Remodelling an antibody against a RelE/ParE family toxin

A glutamate in an acidic loop marked one side of the binding site on the target, a type II toxin-antitoxin system RelE/ParE family toxin from Actinomadura. Beside it lay a largely hydrophobic strand surface and the edge of a helix. All structures and outcomes here were computed rather than measured, so binding is only predicted.

Target sequence: MPRSVRWLAAAWDQLQELPTEMFKDAQRVAGGLMADPCPQDAEPDPEIPDTFIIRTKLIVLFYRLSADEIDIAGVWPDS

Starting antibody Fv: VH: EVQLQQSGAELVKPGASVKLSCTASGFDFEFSRTHWVKQRPEQGLEWIGRIFPFFDLTKYDPKFQGKATITADTSSNSAYLQLSSLTSEDTAVYYCSRTDIPSYREYWGQGTLVTVSA VL: DIQMTQSPSSLSASLGGKVTITCKASQDVKKVVAWYQHKPGKGPRLLIHYAKKLSPGIPSRFSGSGSGRDYSFSISNLEPEDIATYYCLQFLNISTFGGGTKLEIK

Numbering is sequential along each chain. The glutamate, target Glu47, initially formed salt bridges with heavy-chain Arg33 and Arg50 and a hydrogen bond with heavy-chain His35. Each mutant was made from the best design so far, beginning with this Fv.

In predicted binding, heavy-chain R33F/light-chain F91Y was a large step backward from the starting design. Arg33, in CDR-H1, had paired with target Asp45 and Glu47, while Phe91, in CDR-L3, had rested on target Pro46 and Glu47. The mutant could not be placed reliably. Lost charge pairing was a plausible cause, although the added hydroxyl may have contributed.

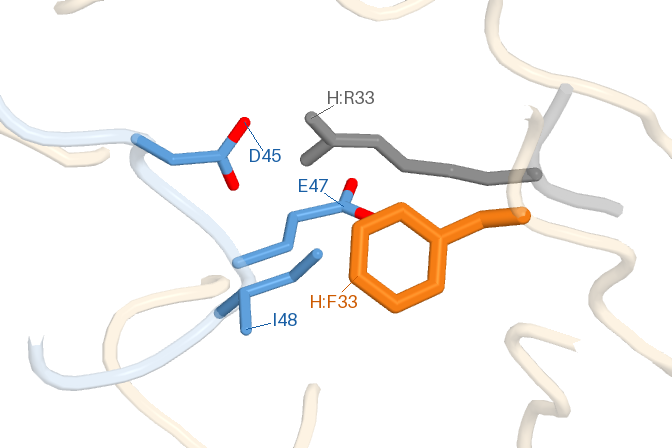
Heavy-chain R33F near target Asp45, Glu47 and Ile48, with the old side chain gray, the new one orange and target residues blue. Each close-up shows one of several predicted models, with close polar atoms joined by dashes; some don't hold up in repeat predictions, and the text doesn't count them.

The heavy-chain H35L/I101Y mutant's computed affinity was far lower than the starting design's, and its position was uncertain. Leucine could not reproduce the hydrogen bond from His35 to target Glu47, and tyrosine may have been too bulky where Ile101, in CDR-H3, had met target Phe62 and Trp76.

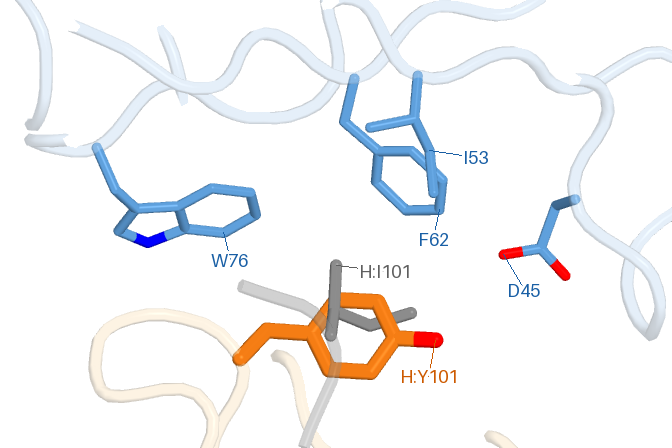
Heavy-chain I101Y beside target Asp45, Ile53, Phe62 and Trp76.

The heavy-chain F54I/F55L mutant was predicted to associate more readily than the starting design. In CDR-H2, Ile54 kept the contacts with target Leu8 and Ala73, whereas Leu55 retained target Arg64 but gave up Thr51 and Phe62. Elsewhere, heavy-chain Phe31 reached target Gln14 and heavy-chain Pro102 reached target Val60. Smaller side chains perhaps let the loops settle better. Both substitutions were kept.

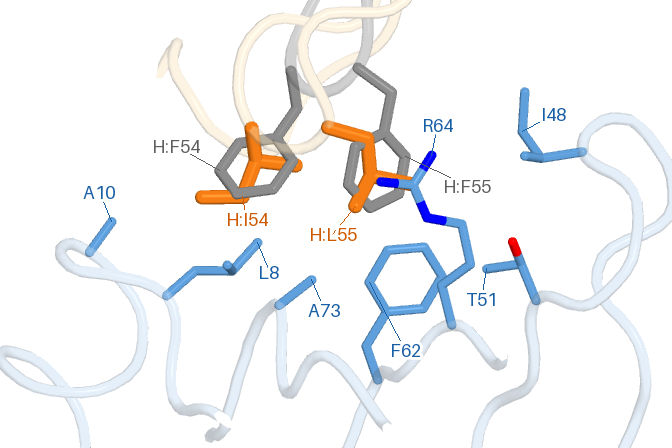
Heavy-chain F54I/F55L among target Leu8, Thr51, Phe62, Arg64 and Ala73.

For modelled binding, heavy-chain T99R/light-chain N93G was neither a clear gain nor a loss, and was set aside. Arg99 bridged to target Glu47, where threonine had made no lasting contact, and Gly93 bonded backbone to backbone with target Pro46, which asparagine had only grazed in the parent. However, hydrogen bonds from heavy-chain His35 to target Glu47 and heavy-chain Tyr104 to target Asp45 disappeared, possibly cancelling the gains.

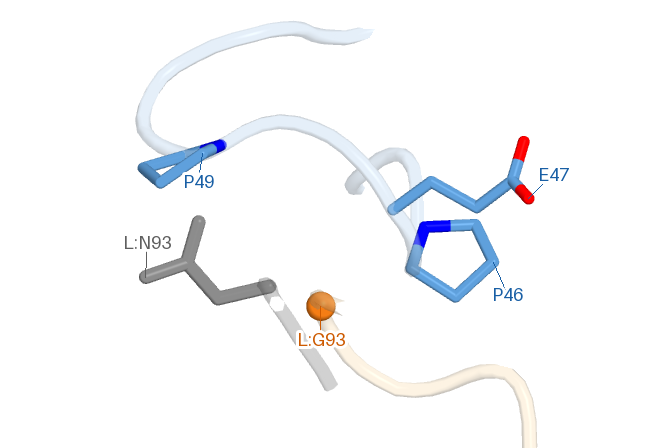
Light-chain N93G beside target Pro46, Glu47 and Pro49.

With heavy-chain R50F/T58I, predicted affinity rose above that of the best design so far. Position 50, in CDR-H2, exchanged its salt bridge to target Glu47 for hydrophobic contact with target Ile48. Since heavy-chain Arg33 still paired with the glutamate, another positive charge may have been dispensable. Neither residue at position 58 touched the target consistently, though an indirect effect remained possible. Both substitutions were carried forward.

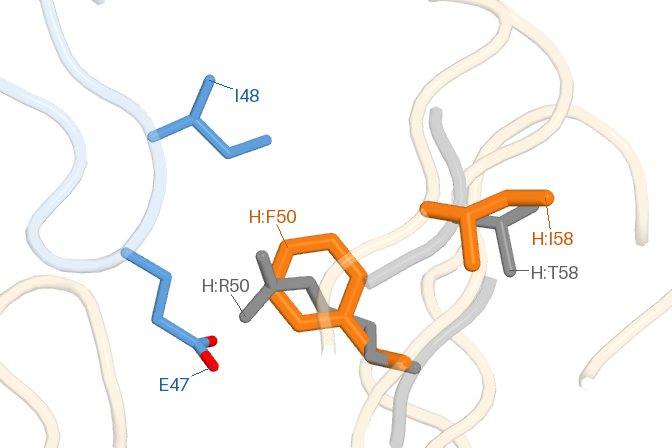
Heavy-chain R50F/T58I with target Glu47 and Ile48.

The heavy-chain F50A/P102K mutant was expected to associate much less readily than the best design so far. Alanine no longer reached target Ile48. Lys102, in CDR-H3, still touched target Trp76 but lost proline's contact with target Val60 and its backbone hydrogen bond to target Arg55. A gap at position 50 and a floppier loop carrying positive charge near that arginine could each have hurt.

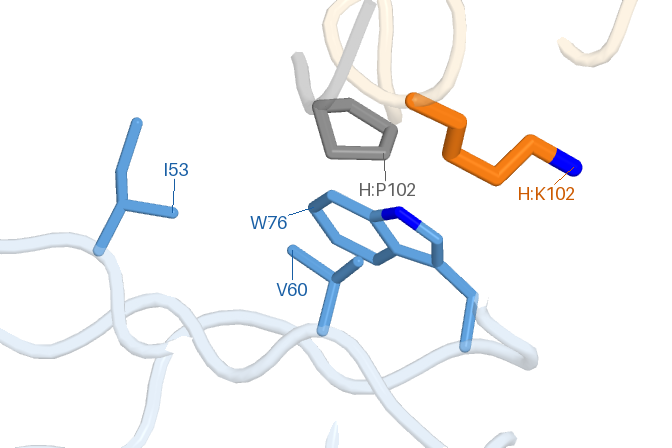
Heavy-chain P102K near target Ile53, Val60 and Trp76.

In computed binding, heavy-chain R33Y/F52Y fell far behind the best design so far, and no dependable arrangement emerged. Tyrosine could not replace the salt bridges from Arg33 to target Asp45 and Glu47. At position 52, in CDR-H2, it added a hydroxyl to a ring that had lain against the nonpolar target residues Ile48 and Phe62.

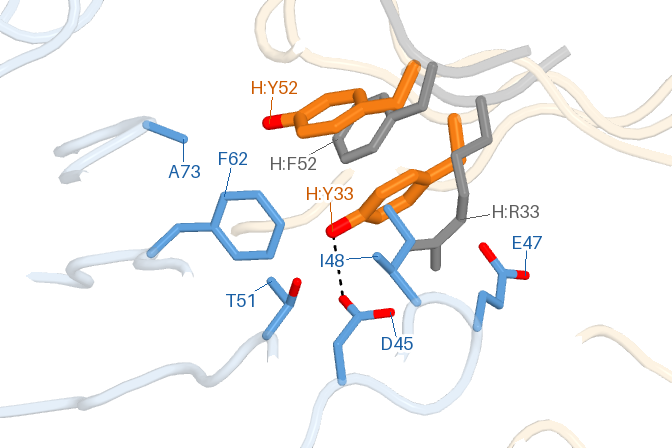
Heavy-chain R33Y/F52Y with target Asp45, Glu47, Ile48 and Phe62.

The heavy-chain F31T/F52L mutant's predicted affinity was higher than that of the best design so far. Thr31, in CDR-H1, stayed against target Ala10, gave up Trp76, and hydrogen-bonded to Gln14, which phenylalanine had merely touched. Leu52 kept target Phe62 but released Ile48. Heavy-chain Leu55 and Ile101 gained contacts with target Ala73 and Ile53, respectively, suggesting that reduced bulk helped neighbouring residues fit. The pair was retained.

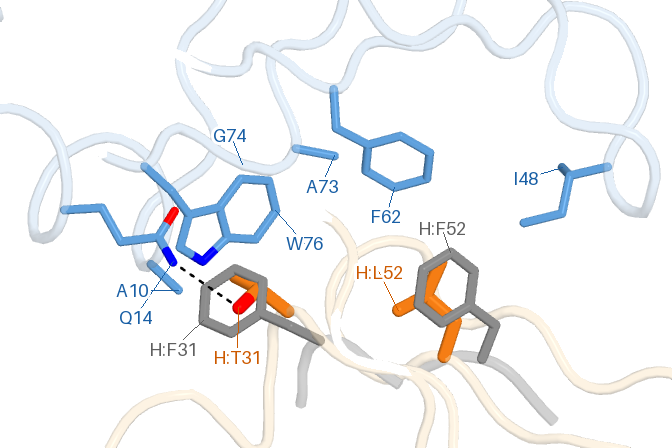
Heavy-chain F31T/F52L among target Ala10, Gln14, Ile48, Phe62 and Trp76.

The heavy-chain L57I/light-chain F91L mutant was modelled as associating less readily than the best design so far. Ile57, in CDR-H2, met target Ile48 just as leucine had, but Leu91 only brushed target Pro46. Aromatic rings pack well against proline, so losing this one was the likelier explanation.

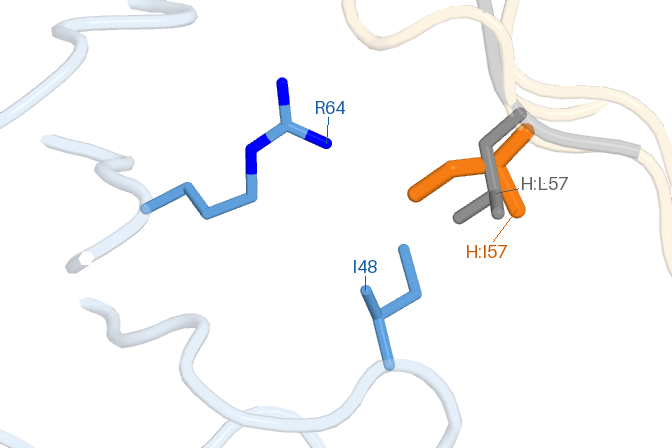
Heavy-chain L57I near target Ile48 and Arg64.

In predicted binding, heavy-chain F50Y/I54L was a large setback from the best design so far, and its placement was unresolved. Phe50 had lain against target Glu47 and Ile48, and Ile54 against target Leu8, Ala10 and Ala73. These contacts did not explain why such conservative substitutions cost so much.

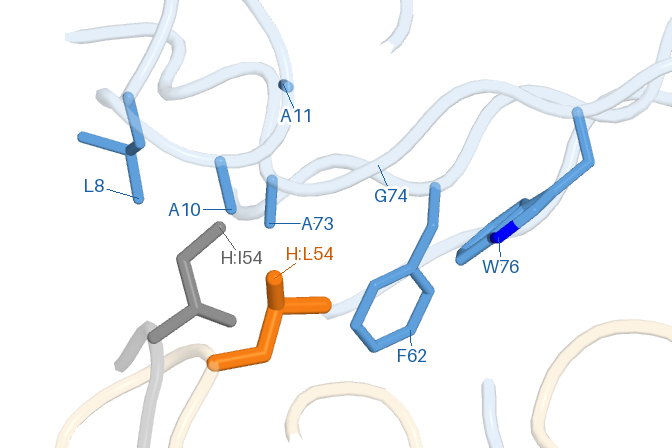
Heavy-chain I54L near target Leu8, Ala10 and Ala73.

The heavy-chain T31F/Y104T mutant's computed affinity roughly matched that of the best design so far, which stayed in place. Restored Phe31 traded the hydrogen bond to target Gln14 for broader packing on target Ala10, Gln14, Gly74 and Trp76. Thr104, in CDR-H3, lost tyrosine's hydrogen bonds to target Glu43 and Arg55, and the backbone bond from heavy-chain Ile101 to target Arg55 also went. Gains and losses may have balanced.

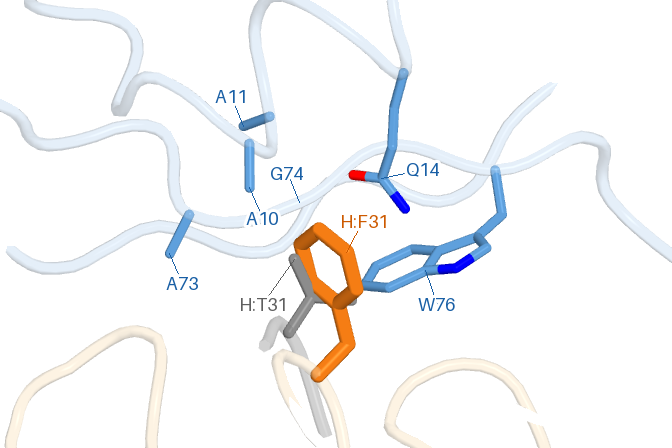
Heavy-chain T31F beside target Ala10, Gln14, Gly74 and Trp76.

The heavy-chain I101V/light-chain N93G mutant was predicted to associate about as readily as the best design so far, and was not adopted. The shorter Val101 lost target Ile53 and Phe62 but kept Trp76 and the backbone bond to Arg55, while heavy-chain Thr31 picked up contact with target Trp76. Gly93 preserved the bond that Asn93 by then made to target Pro46, as befits an interaction between backbones.

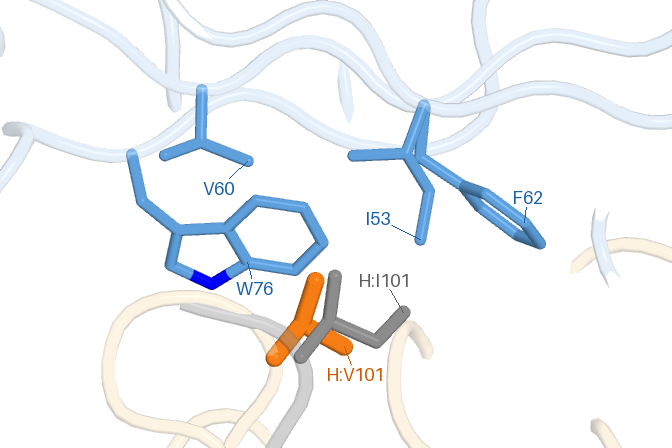
Heavy-chain I101V with target Ile53, Val60, Phe62 and Trp76.

For modelled binding, heavy-chain R33D/Y104F was far poorer than the best design so far, yielding no trustworthy complex. Aspartate put negative charge where Arg33 had paired with target Asp45 and Glu47, and phenylalanine lacked the hydroxyl for bonding to target Glu43 and Arg55. Because an earlier mutant had tolerated losing Tyr104, charge repulsion seemed the larger problem.

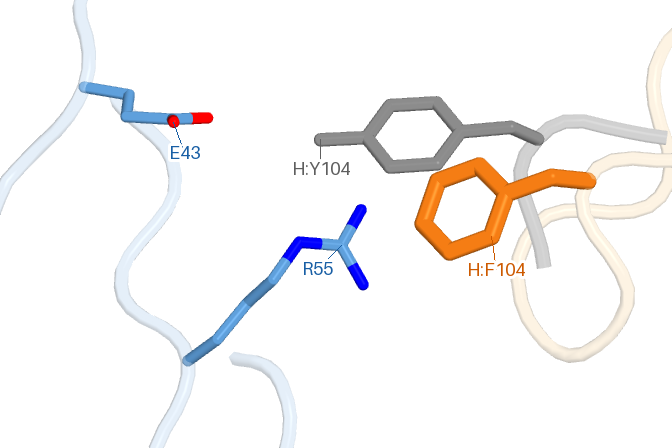
Heavy-chain Y104F, with the variant laid onto the earlier design's pose, near target Glu43 and Arg55.

With heavy-chain D28N/R33Y, predicted affinity dropped far below that of the best design so far, and the binding mode was uncertain. Asp28, in CDR-H1, had hydrogen-bonded to target Gln14, as asparagine could in principle also do. Suspicion therefore fell again on the lost salt bridges of Arg33.

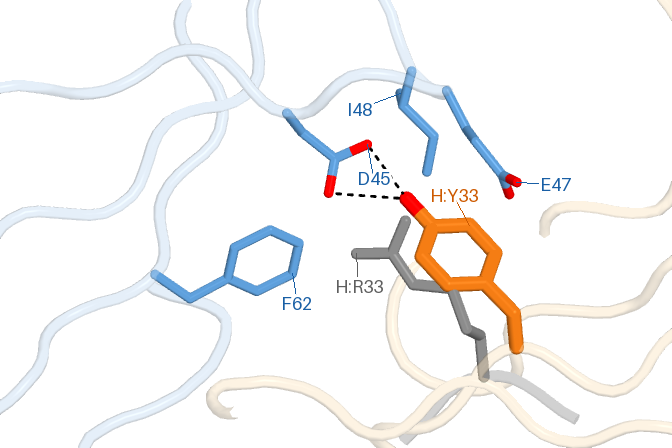
Heavy-chain R33Y near target Asp45, Glu47, Ile48 and Phe62.

The heavy-chain R33K/L55Q mutant was expected to associate far less readily than the best design so far, and could not be positioned with confidence. Lysine kept the charge but lacked arginine's broad guanidinium group, which may have been needed to span target Asp45 and Glu47. Equally, glutamine brought a polar amide where Leu55 had packed against target Phe62, Arg64 and Ala73.

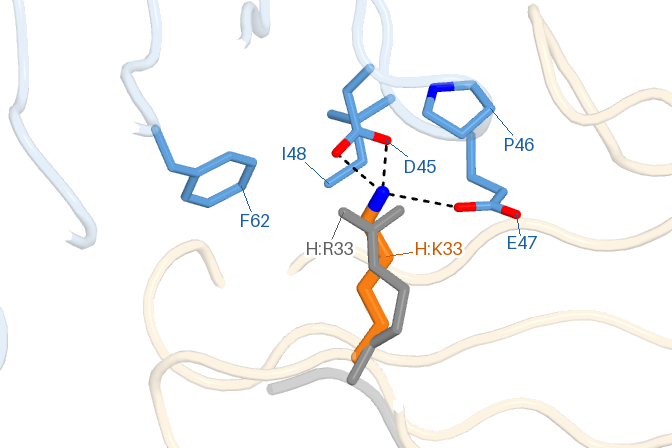
Heavy-chain R33K with target Asp45, Pro46, Glu47, Ile48 and Phe62.

In computed binding, heavy-chain I54M/K59Y was a large step down from the best design so far. Met54 kept target Ala73 but left Leu8 and Ala10 for Phe62. Tyr59, in CDR-H2, rested on target Pro49 in place of lysine's hydrogen bond to the backbone of target Glu47. Heavy-chain Thr31 and Ile101 also lost their bonds to target Gln14 and Arg55, suggesting a wider shift in fit.

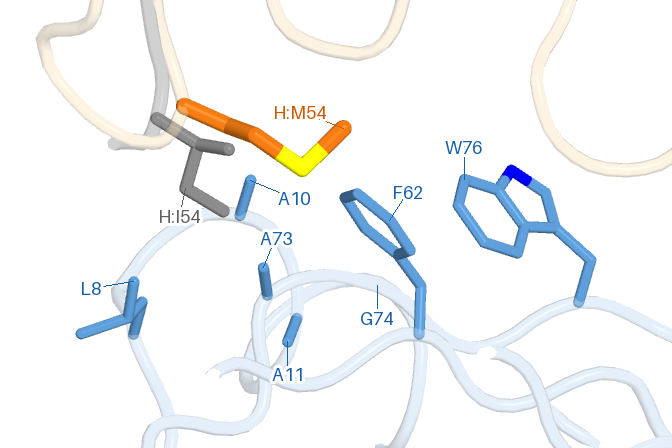
Heavy-chain I54M near target Leu8, Ala10, Phe62 and Ala73.

The heavy-chain L52R/L55F mutant's predicted affinity was far lower than that of the best design so far, with no reliable placement. Both leucines had touched target Phe62. Phenylalanine at position 55 had been accommodated in the starting design, so a charged arginine on this hydrophobic surface was the more probable cause.

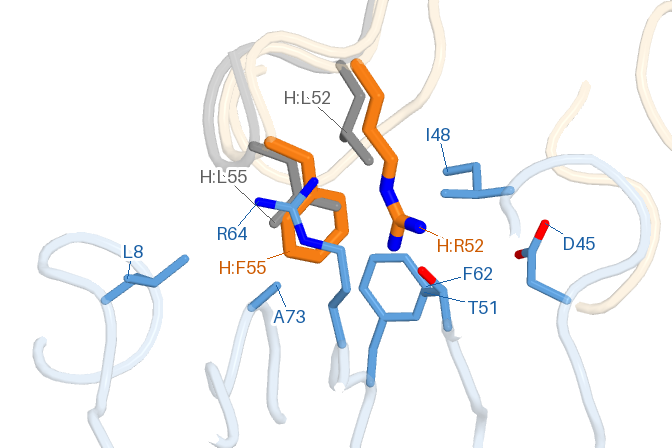
Heavy-chain L52R/L55F, with the variant laid onto the earlier design's pose, near target Ile48, Phe62, Arg64 and Ala73.

The best design overall carried heavy-chain F31T/R50F/F52L/F54I/F55L/T58I and an unchanged light chain. It was predicted to bind far better than the start, with a confidently modelled interface.

Final antibody Fv: VH: EVQLQQSGAELVKPGASVKLSCTASGFDFETSRTHWVKQRPEQGLEWIGFILPILDLIKYDPKFQGKATITADTSSNSAYLQLSSLTSEDTAVYYCSRTDIPSYREYWGQGTLVTVSA VL: DIQMTQSPSSLSASLGGKVTITCKASQDVKKVVAWYQHKPGKGPRLLIHYAKKLSPGIPSRFSGSGSGRDYSFSISNLEPEDIATYYCLQFLNISTFGGGTKLEIK

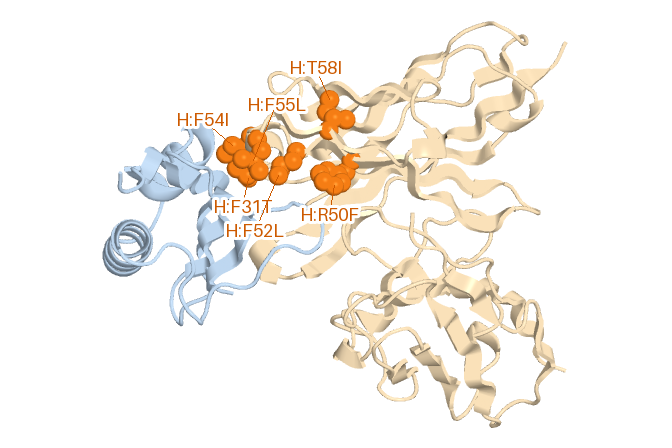
The whole final complex, with the target pale blue, the binder pale orange and side chains that differ from the start as orange spheres.

Substitutions always came in pairs, so individual preferences remained inferences. At the target's acidic loop, the predictions favored heavy-chain Arg33 facing Asp45 and Glu47, heavy-chain Phe50 over Ile48, heavy-chain Lys59 at the Glu47 backbone, and light-chain Phe91 on Pro46. Across target Leu8, Phe62 and Ala73, they favored aliphatic heavy-chain Leu52, Ile54 and Leu55, while heavy-chain Ile101 and Pro102 covered target Trp76 and bonded through their backbones to target Arg55. Heavy-chain positions 31 and 104 and light-chain position 93 appeared more forgiving, and valine was tolerated at heavy-chain 101. The changes to avoid, by these predictions, were any replacement of heavy-chain Arg33, charged, polar or bulkier groups against target Phe62, and even modest departures from heavy-chain Phe50 and Ile54.